# Nanobody swaps against an HTH HARE-type domain

The target was an HTH HARE-type domain-containing protein from Rhodobacterales.

Target sequence: MVEFERVVTELLSEAEVPLDRSALYKALLDRDIAIGSPDESSDLNTLSVRMSRMKDKVVNVSGHGYWPKDRAFLPGGYVPTGVGDMPSQDVTSESDLA

Starting nanobody, numbered sequentially along the chain: EVQLVESGGGVVQPGGSLRLSCAASGSLSSFPMLYWYRQAAGIERELIATIGRRGLAAYVDSVKGRFTISRDNSENTMYLQMNSLRAEDTGLYYCAAERVIGGEIVNYWGQGTLVTVSS

Co-folded model of the target and the binder:
Amino acid sequence: MVEFERVVTELLSEAEVPLDRSALYKALLDRDIAIGSPDESSDLNTLSVRMSRMKDKVVNVSGHGYWPKDRAFLPGGYVPTGVGDMPSQDVTSESDLA
Amino acid sequence: EVQLVESGGGVVQPGGSLRLSCAASGSLSSFPMLYWYRQAAGIERELIATIGRRGLAAYVDSVKGRFTISRDNSENTMYLQMNSLRAEDTGLYYCAAERVIGGEIVNYWGQGTLVTVSS
């Protein structure tokens, strides 16, 4: 996983509320993640493009900001698809069958 | 692997109260989000409350003002205080905990505790 995507995923998962573009940008700078454009305006535009390519992991909750795609945000009315599904992580202890 | 165990369900009259508990086998403080879901017979499981690591709580409209979610990291337990219970609150109540592993959100689920609201 590329460094940018890893740090974005961590920042959003640690956040209790969605981060808008500006807040995400500042959080990335605090983690020493540079976008690499000549100025802030260009960086913000590039950030928007990069976030649009992360739709498998990130959603932009209208009026609130970026959020993990698989996490609910009830104040924004966002509930991911597949809510209530239980992933099978330990159905009958695989070690007991061996 | 983390295990969650709900308790505190039971039979209660309309207008009554119950407090549900969700005990975790590991450190509860490691979960950025904790959830309560409920499921009535023949209906899809419904998310009803969320609480973040710093205690920010949110609710669906149907329980807002009646239910309070809380987490006690020192006891490794999450709670759901349910007041002014109604027949429509009857169902299986599940706790869930979210963890991020390798960039993926992974949810852990309890087995459920039954709440029955009847006169």

Every structure and outcome here came from prediction, with nothing measured in the lab.

## Round 1

The nanobody swaps p.Gly52Asn and p.Glu104Tyr left computed binding about level. In CDR2, Asn52 only grazed target Glu16, as glycine had. In CDR3, Tyr104 reached target Lys57 where glutamate had lacked a steady partner, and framework Leu47 picked up target Val79. The extra packing brought no evident benefit, and the starting design remained the current lead.

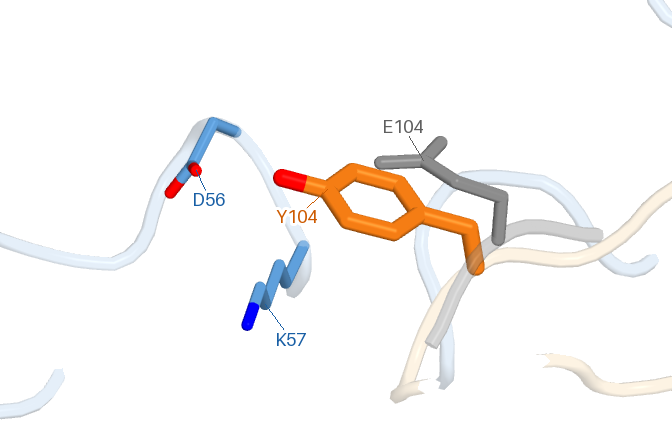
The p.Glu104Tyr swap, with the old side chain gray, the new one orange, and target Asp56 and Lys57 blue. In every panel, a dashed line is a polar contact in that particular model; the text goes by what most predictions agree on, which may be fewer bonds.

## Round 2

With p.Arg54His and p.Ala58Ile in CDR2, predicted binding was far weaker. Arg54 had lain against target Glu16 and hydrogen-bonded to it through its own backbone, while Ala58 had sat against target Leu74 and Pro75. The variant could not be placed reliably, and either swap could have been responsible.

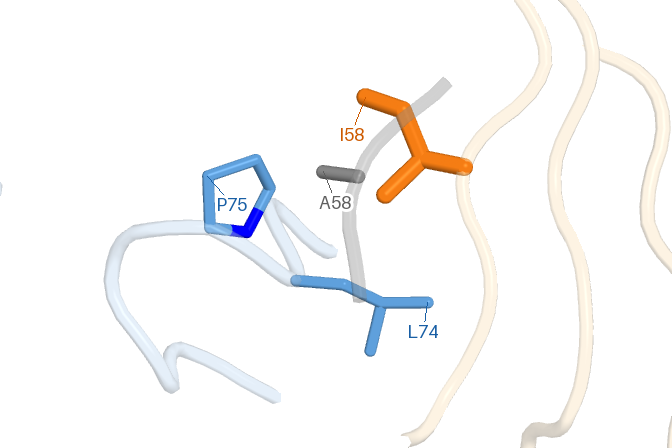
The p.Ala58Ile swap beside target Leu74 and Pro75.

## Round 3

Pairing p.Pro32Glu with p.Val106Thr made little difference to the prediction. Pro32 in CDR1 had skimmed target Ser13 and Arg71, and glutamate added only a faint touch on target Glu14. Position 106 in CDR3 had no steady contact either way. Neither swap was kept.

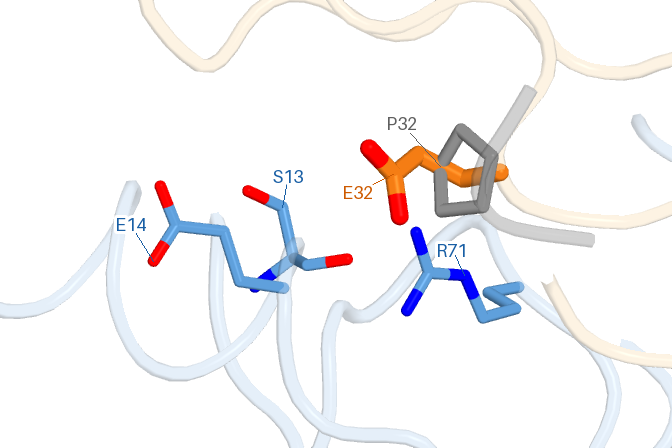
The p.Pro32Glu swap near target Ser13, Glu14 and Arg71.

## Round 4

After p.Gly55Lys and p.Glu98Tyr, computed binding went down sharply. Gly55 in CDR2 had merely brushed target Glu16, but Glu98 in CDR3 had formed a salt bridge with target Arg71. Neutral tyrosine could not supply that charge pairing, a plausible cause, though no dependable structure emerged to check it against.

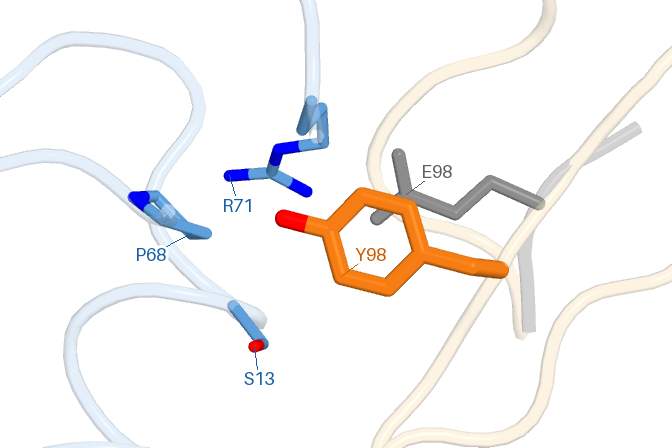
The p.Glu98Tyr swap with target Ser13, Pro68 and Arg71.

## Round 5

The variant carrying p.Met33Glu and p.Gly103Ile came out far behind in the prediction. Met33 in CDR1 had rested on target Arg71, and Gly103 in CDR3 had just reached target Thr9. Glutamate might have seemed a natural partner for arginine, but perhaps methionine's nonpolar packing mattered more. With the docking uncertain, added bulk at 103 was also a suspect.

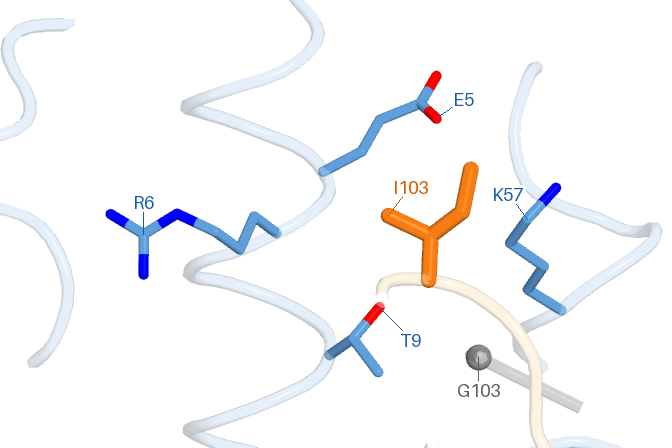
The p.Gly103Ile swap among target Glu5, Arg6, Thr9 and Lys57.

## Round 6

Combining p.Ala58Val with p.Asn107Leu made predicted binding much weaker and left the nanobody's placement unresolved. Asn107 in CDR3 had only skirted target Pro87. As in round 2, a beta-branched residue replaced the alanine facing target Leu74 and Pro75, hinting that this shape fitted poorly.

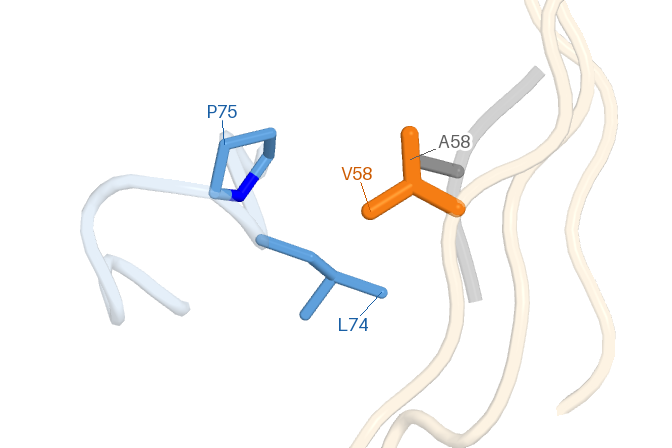
The p.Ala58Val swap beside target Leu74 and Pro75.

## Round 7

With p.Gly55Lys and p.Ile105Tyr, computed binding went down. Lys55 stayed marginal to target Glu16. In CDR3, Ile105 had leaned on target Asp70, whereas tyrosine lay against target Thr9, Ser13 and Pro68 and hydrogen-bonded to the Thr9 backbone. Other contacts appeared, including a salt bridge from binder Arg53 to target Glu14, but framework Trp109 lost its hydrogen bond to the backbone of target Asp85. The larger ring may have bought new contacts at the expense of overall fit.

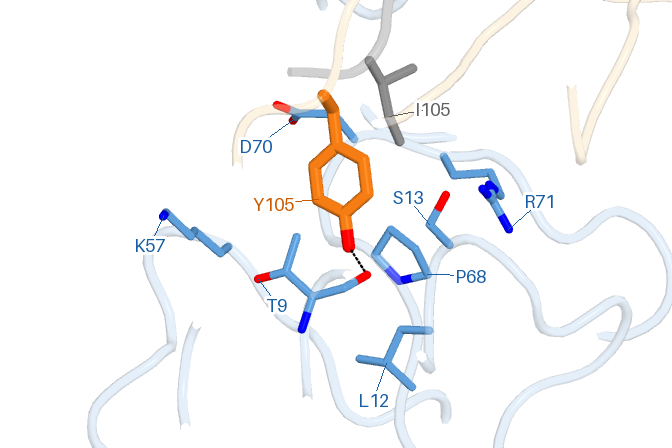
The p.Ile105Tyr swap amid target residues including Thr9, Ser13, Pro68 and Asp70.

## Round 8

Together, p.Met33Glu and p.Ala58Val fell far behind the current lead in the prediction. They altered the side chains facing target Arg71 and the target's Leu74–Pro75 patch, and no trustworthy complex resulted. This echoed rounds 5 and 6 without isolating either swap.

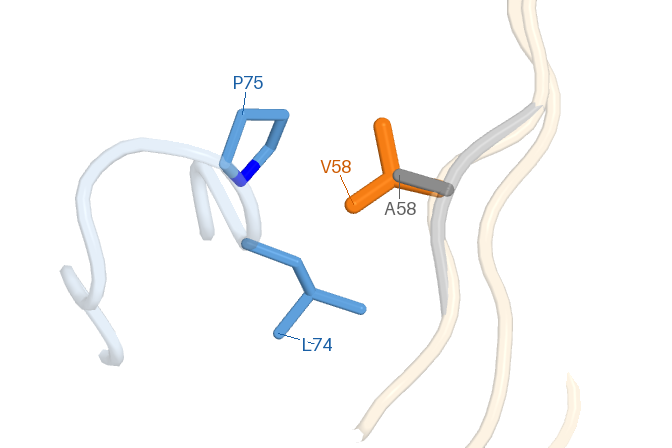
The p.Ala58Val swap, overlaid on the earlier design's pose, with target Leu74 and Pro75.

## Round 9

When p.Gly55Lys was paired with p.Glu98Arg, predicted binding was far weaker. The docking was unreliable, but reversing the charge at 98 would have set a positive group against target Arg71. Since Lys55 had allowed a defined complex in round 7, the broken salt bridge seemed the likelier cause.

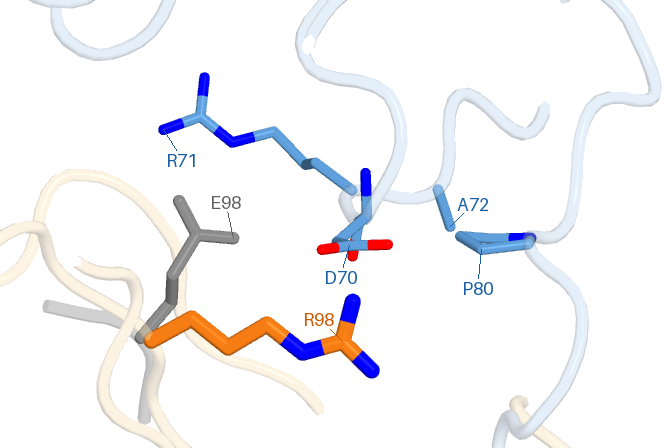
The p.Glu98Arg swap, overlaid on the earlier design's pose, with target Asp70, Arg71, Ala72 and Pro80.

## Round 10

The swaps p.Arg54Gly and p.Glu98Tyr sent computed binding steeply down, with no credible placement. Glycine removed the side chain that had covered target Glu16, and tyrosine removed the charge facing target Arg71. Every replacement of Glu98 had now accompanied a large loss, though always alongside another swap.

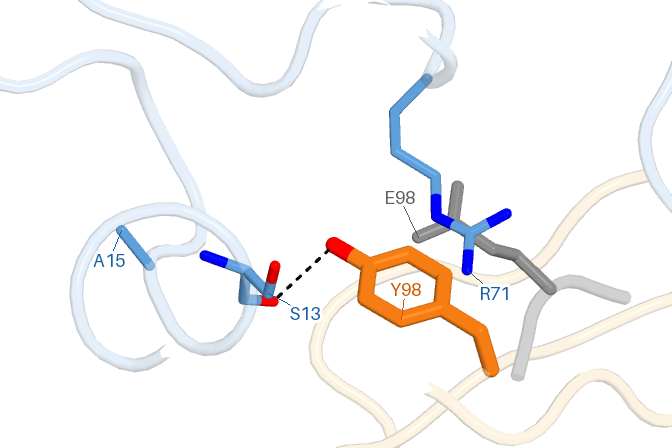
The p.Glu98Tyr swap with target Ser13, Ala15 and Arg71.

## Round 11

With p.Tyr59Arg and p.Tyr108Arg, predicted binding was essentially unchanged. Position 59 in CDR2 still only grazed target Leu74, and position 108 in CDR3 still had no lasting partner. Such peripheral sites probably had room for very different chemistry. The current lead stood.

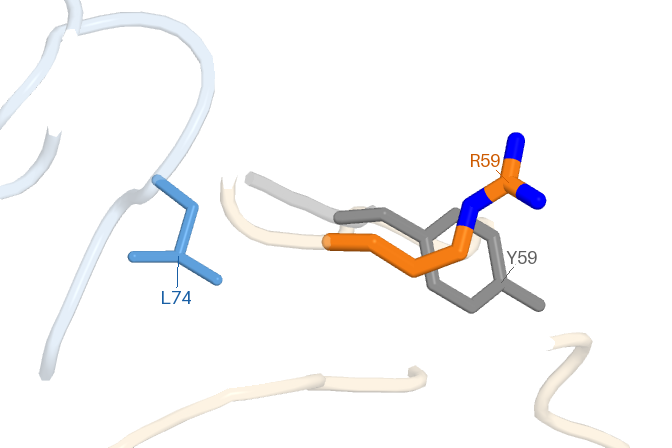
The p.Tyr59Arg swap near target Leu74.

## Round 12

The pair p.Arg53Phe and p.Asn107Thr came out behind in the prediction. In CDR2, the backbone hydrogen bond from Arg53 to target Glu16 gave way to packing by phenylalanine, perhaps a poor trade beside a carboxylate. Position 107 lost its faint contact with target Pro87, and binder Trp109 lost its bond to the backbone of target Asp85.

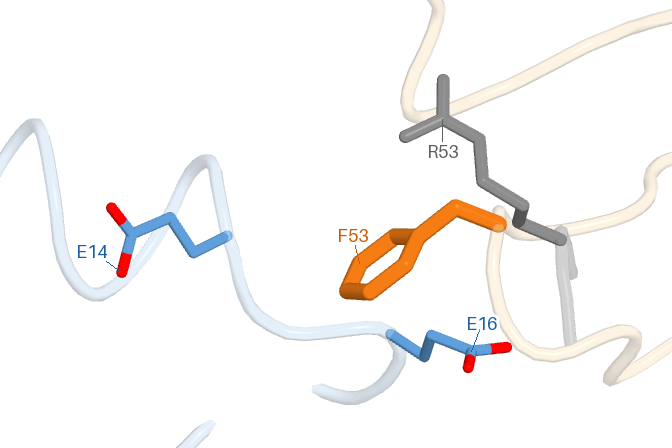
The p.Arg53Phe swap beside target Glu14 and Glu16.

## Round 13

After p.Tyr35Trp and p.Arg53Asn, predicted binding was much weaker. Tyr35 in CDR1 had lightly touched target Arg71 and Ala72. Tryptophan might have crowded that spot, or Asn53 might have unsettled the loop at target Glu16, but the modelled complex was too uncertain to tell.

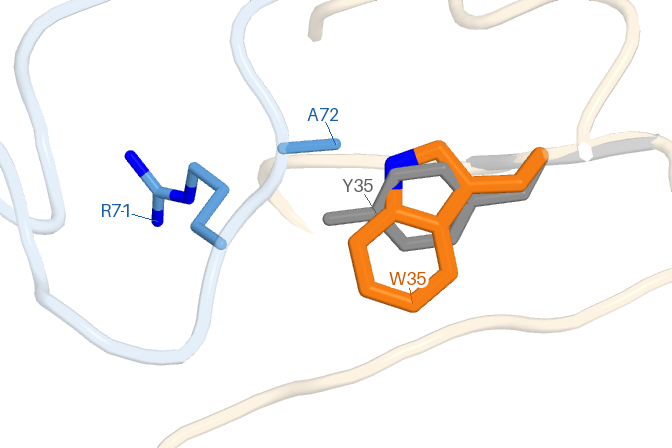
The p.Tyr35Trp swap, overlaid on the earlier design's pose, with target Arg71 and Ala72.

## Round 14

With p.Arg54Ser and p.Ile105Leu, computed binding went up, and the variant became the current lead. Ser54 kept the backbone bond to target Glu16 and replaced arginine's packing with a side-chain hydrogen bond, a good match of hydroxyl to carboxylate. Leu105 stayed against target Asp70. In the framework, Tyr37 gained a hydrogen bond to the backbone of target Val83, while Trp109 lost its bond to target Asp85. Serine offered the clearer explanation, but leucine could have contributed.

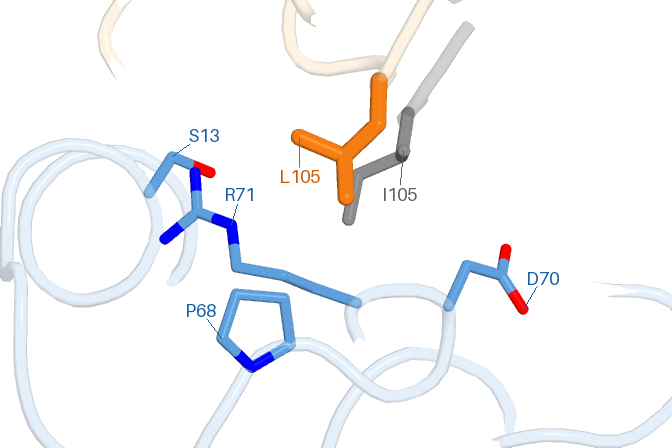
The p.Ile105Leu swap with target Ser13, Pro68, Asp70 and Arg71.

## Round 15

Adding p.Pro32Thr and p.Ala58His made predicted binding stronger, and both were carried forward. Thr32 remained at the fringe of target Ser13, Glu14 and Arg71, while His58 took over alanine's place against target Leu74 and Pro75. The nanobody shifted, recovering the original backbone bond from its Arg53 to target Glu16. Histidine's flat ring was accommodated, suggesting that any trouble with valine and isoleucine at 58 lay in branching rather than size.

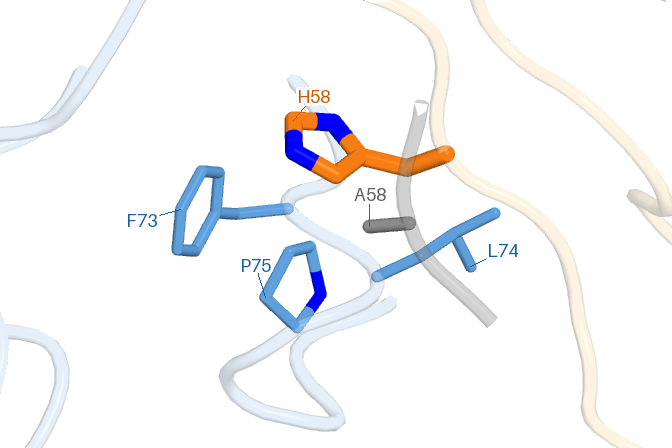
The p.Ala58His swap beside target Phe73, Leu74 and Pro75.

## Round 16

The CDR3 swaps p.Val100Gln and p.Leu105Thr came out behind the current lead in the prediction. Gln100 met target Ser13 as valine had. Leu105 had by then been lying against target Asp70 and Arg71, and the shorter, more polar threonine held neither. That loss probably outweighed the contact binder Trp109 gained with target Val83 as the nanobody moved.

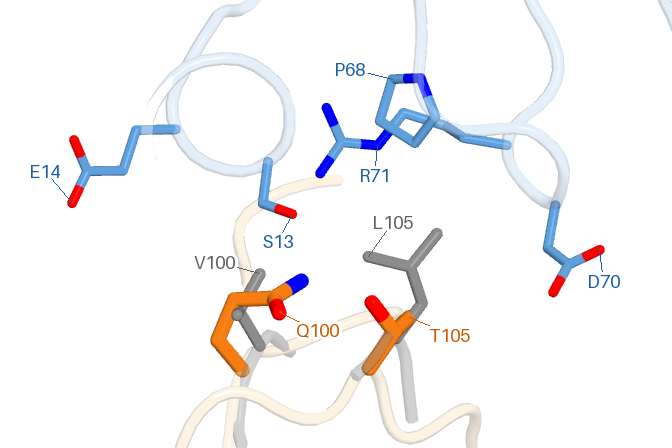
The p.Val100Gln and p.Leu105Thr swaps with target Ser13, Glu14, Pro68, Asp70 and Arg71.

## Round 17

With p.Met33Tyr and p.Leu105Pro, computed binding went far down. Tyr33 kept contact with target Arg71, reached target Trp67 and hydrogen-bonded to the backbone of target Glu16. Pro105 let go of target Asp70 and Arg71 and only brushed target Pro68. The shifted complex gained other contacts, including a salt bridge from binder Glu104 to target Lys57, so contacts alone hardly explained so large a drop. Proline may have distorted CDR3.

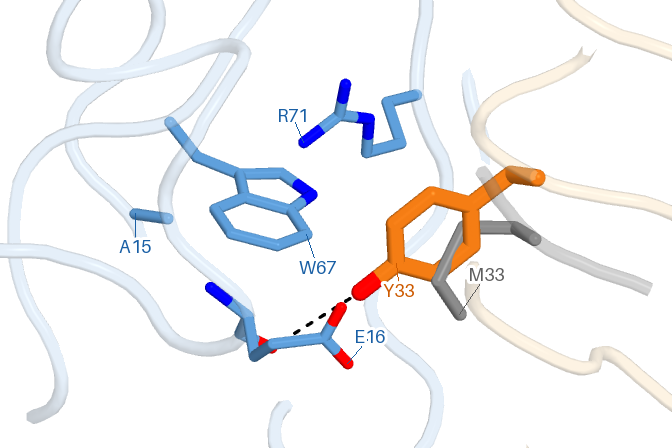
The p.Met33Tyr swap among target Ala15, Glu16, Trp67 and Arg71.

## Round 18

The neighbouring swaps p.Gly103Glu and p.Glu104Arg came out ahead in the prediction and joined the current lead. The nanobody repositioned, and where glycine had scarcely reached target Thr9, Glu103 lay against target Arg6 and Thr9. An acid near that arginine made chemical sense, although no salt bridge was seen. Position 104 still had no steady partner, making Glu103 the likelier contributor.

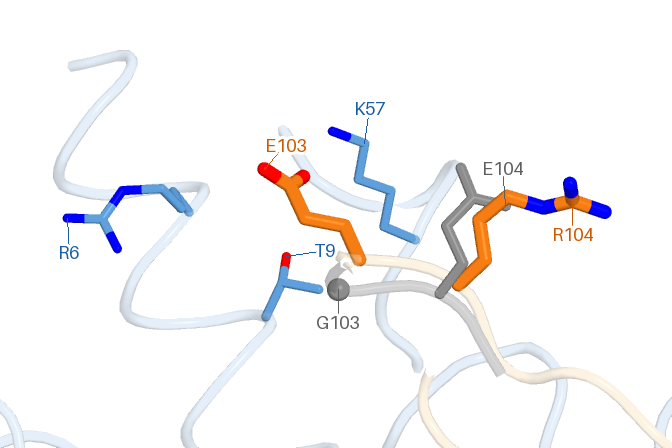
The p.Gly103Glu and p.Glu104Arg swaps with target Arg6, Thr9 and Lys57.

## Round 19

The reversions p.Ser54Arg and p.Glu103Gly made predicted binding weaker and were not kept. The binding geometry changed, position 54 lost its side-chain hydrogen bond to target Glu16, and position 103 went back to skimming target Thr9. At least one of Ser54 and Glu103 therefore seemed to matter, though their shares stayed unresolved.

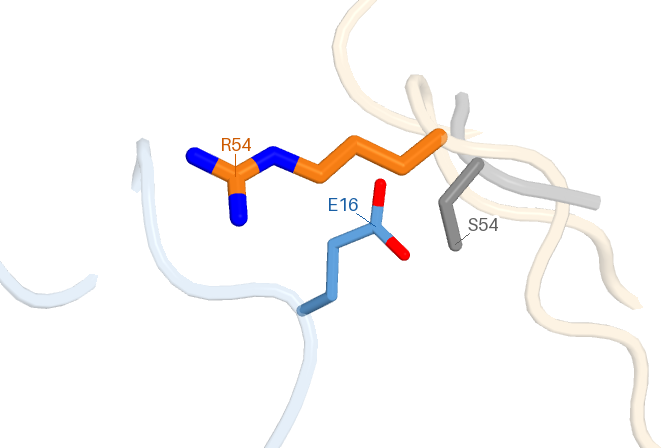
The p.Ser54Arg swap beside target Glu16.

## The final design and what the predictions favored

The best design was that of round 18, carrying p.Pro32Thr, p.Arg54Ser, p.Ala58His, p.Gly103Glu, p.Glu104Arg and p.Ile105Leu. It came out far ahead of the start in the prediction, with moderate confidence in the modelled interface.

Final sequence: EVQLVESGGGVVQPGGSLRLSCAASGSLSSFTMLYWYRQAAGIERELIATIGRSGLAHYVDSVKGRFTISRDNSENTMYLQMNSLRAEDTGLYYCAAERVIGERLVNYWGQGTLVTVSS

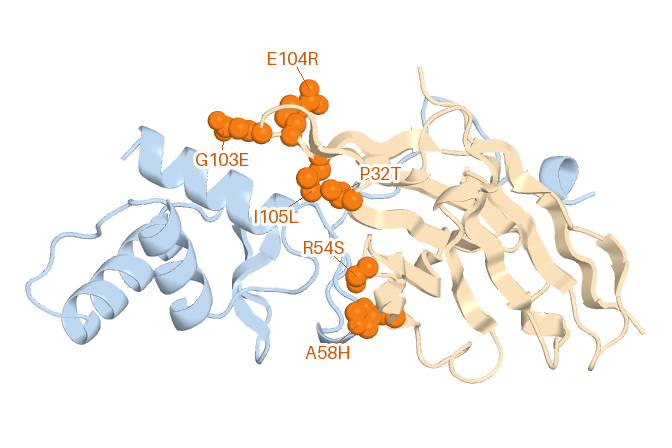
The whole final complex, with the target pale blue, the nanobody pale orange and side chains that differ from the start as orange spheres.

The predictions favored an acid at binder position 98 and flexible nonpolar side chains at 33 and 105, all gathered around target Arg71. They favored a CDR2 that bonded to target Glu16 through the backbone at 53 and 54, with a small hydroxyl side chain at 54. Along the target's helix, binder Glu103 met Arg6 and Thr9, and binder Val100 met Ser13.

Target Leu74 was covered by binder His58, Leu47, Thr50 and Val60, while framework Tyr37, Arg45, Tyr94 and Trp109 held the target's Gly84–Pro87 loop. Of these binder positions, only 58 was varied.

Because swaps came in pairs, the things to avoid remained inferences. The predictions disfavored losing the negative charge at binder position 98, glutamate or tyrosine at 33, phenylalanine or asparagine at 53, beta-branched residues at 58, and tyrosine, threonine or proline at 105.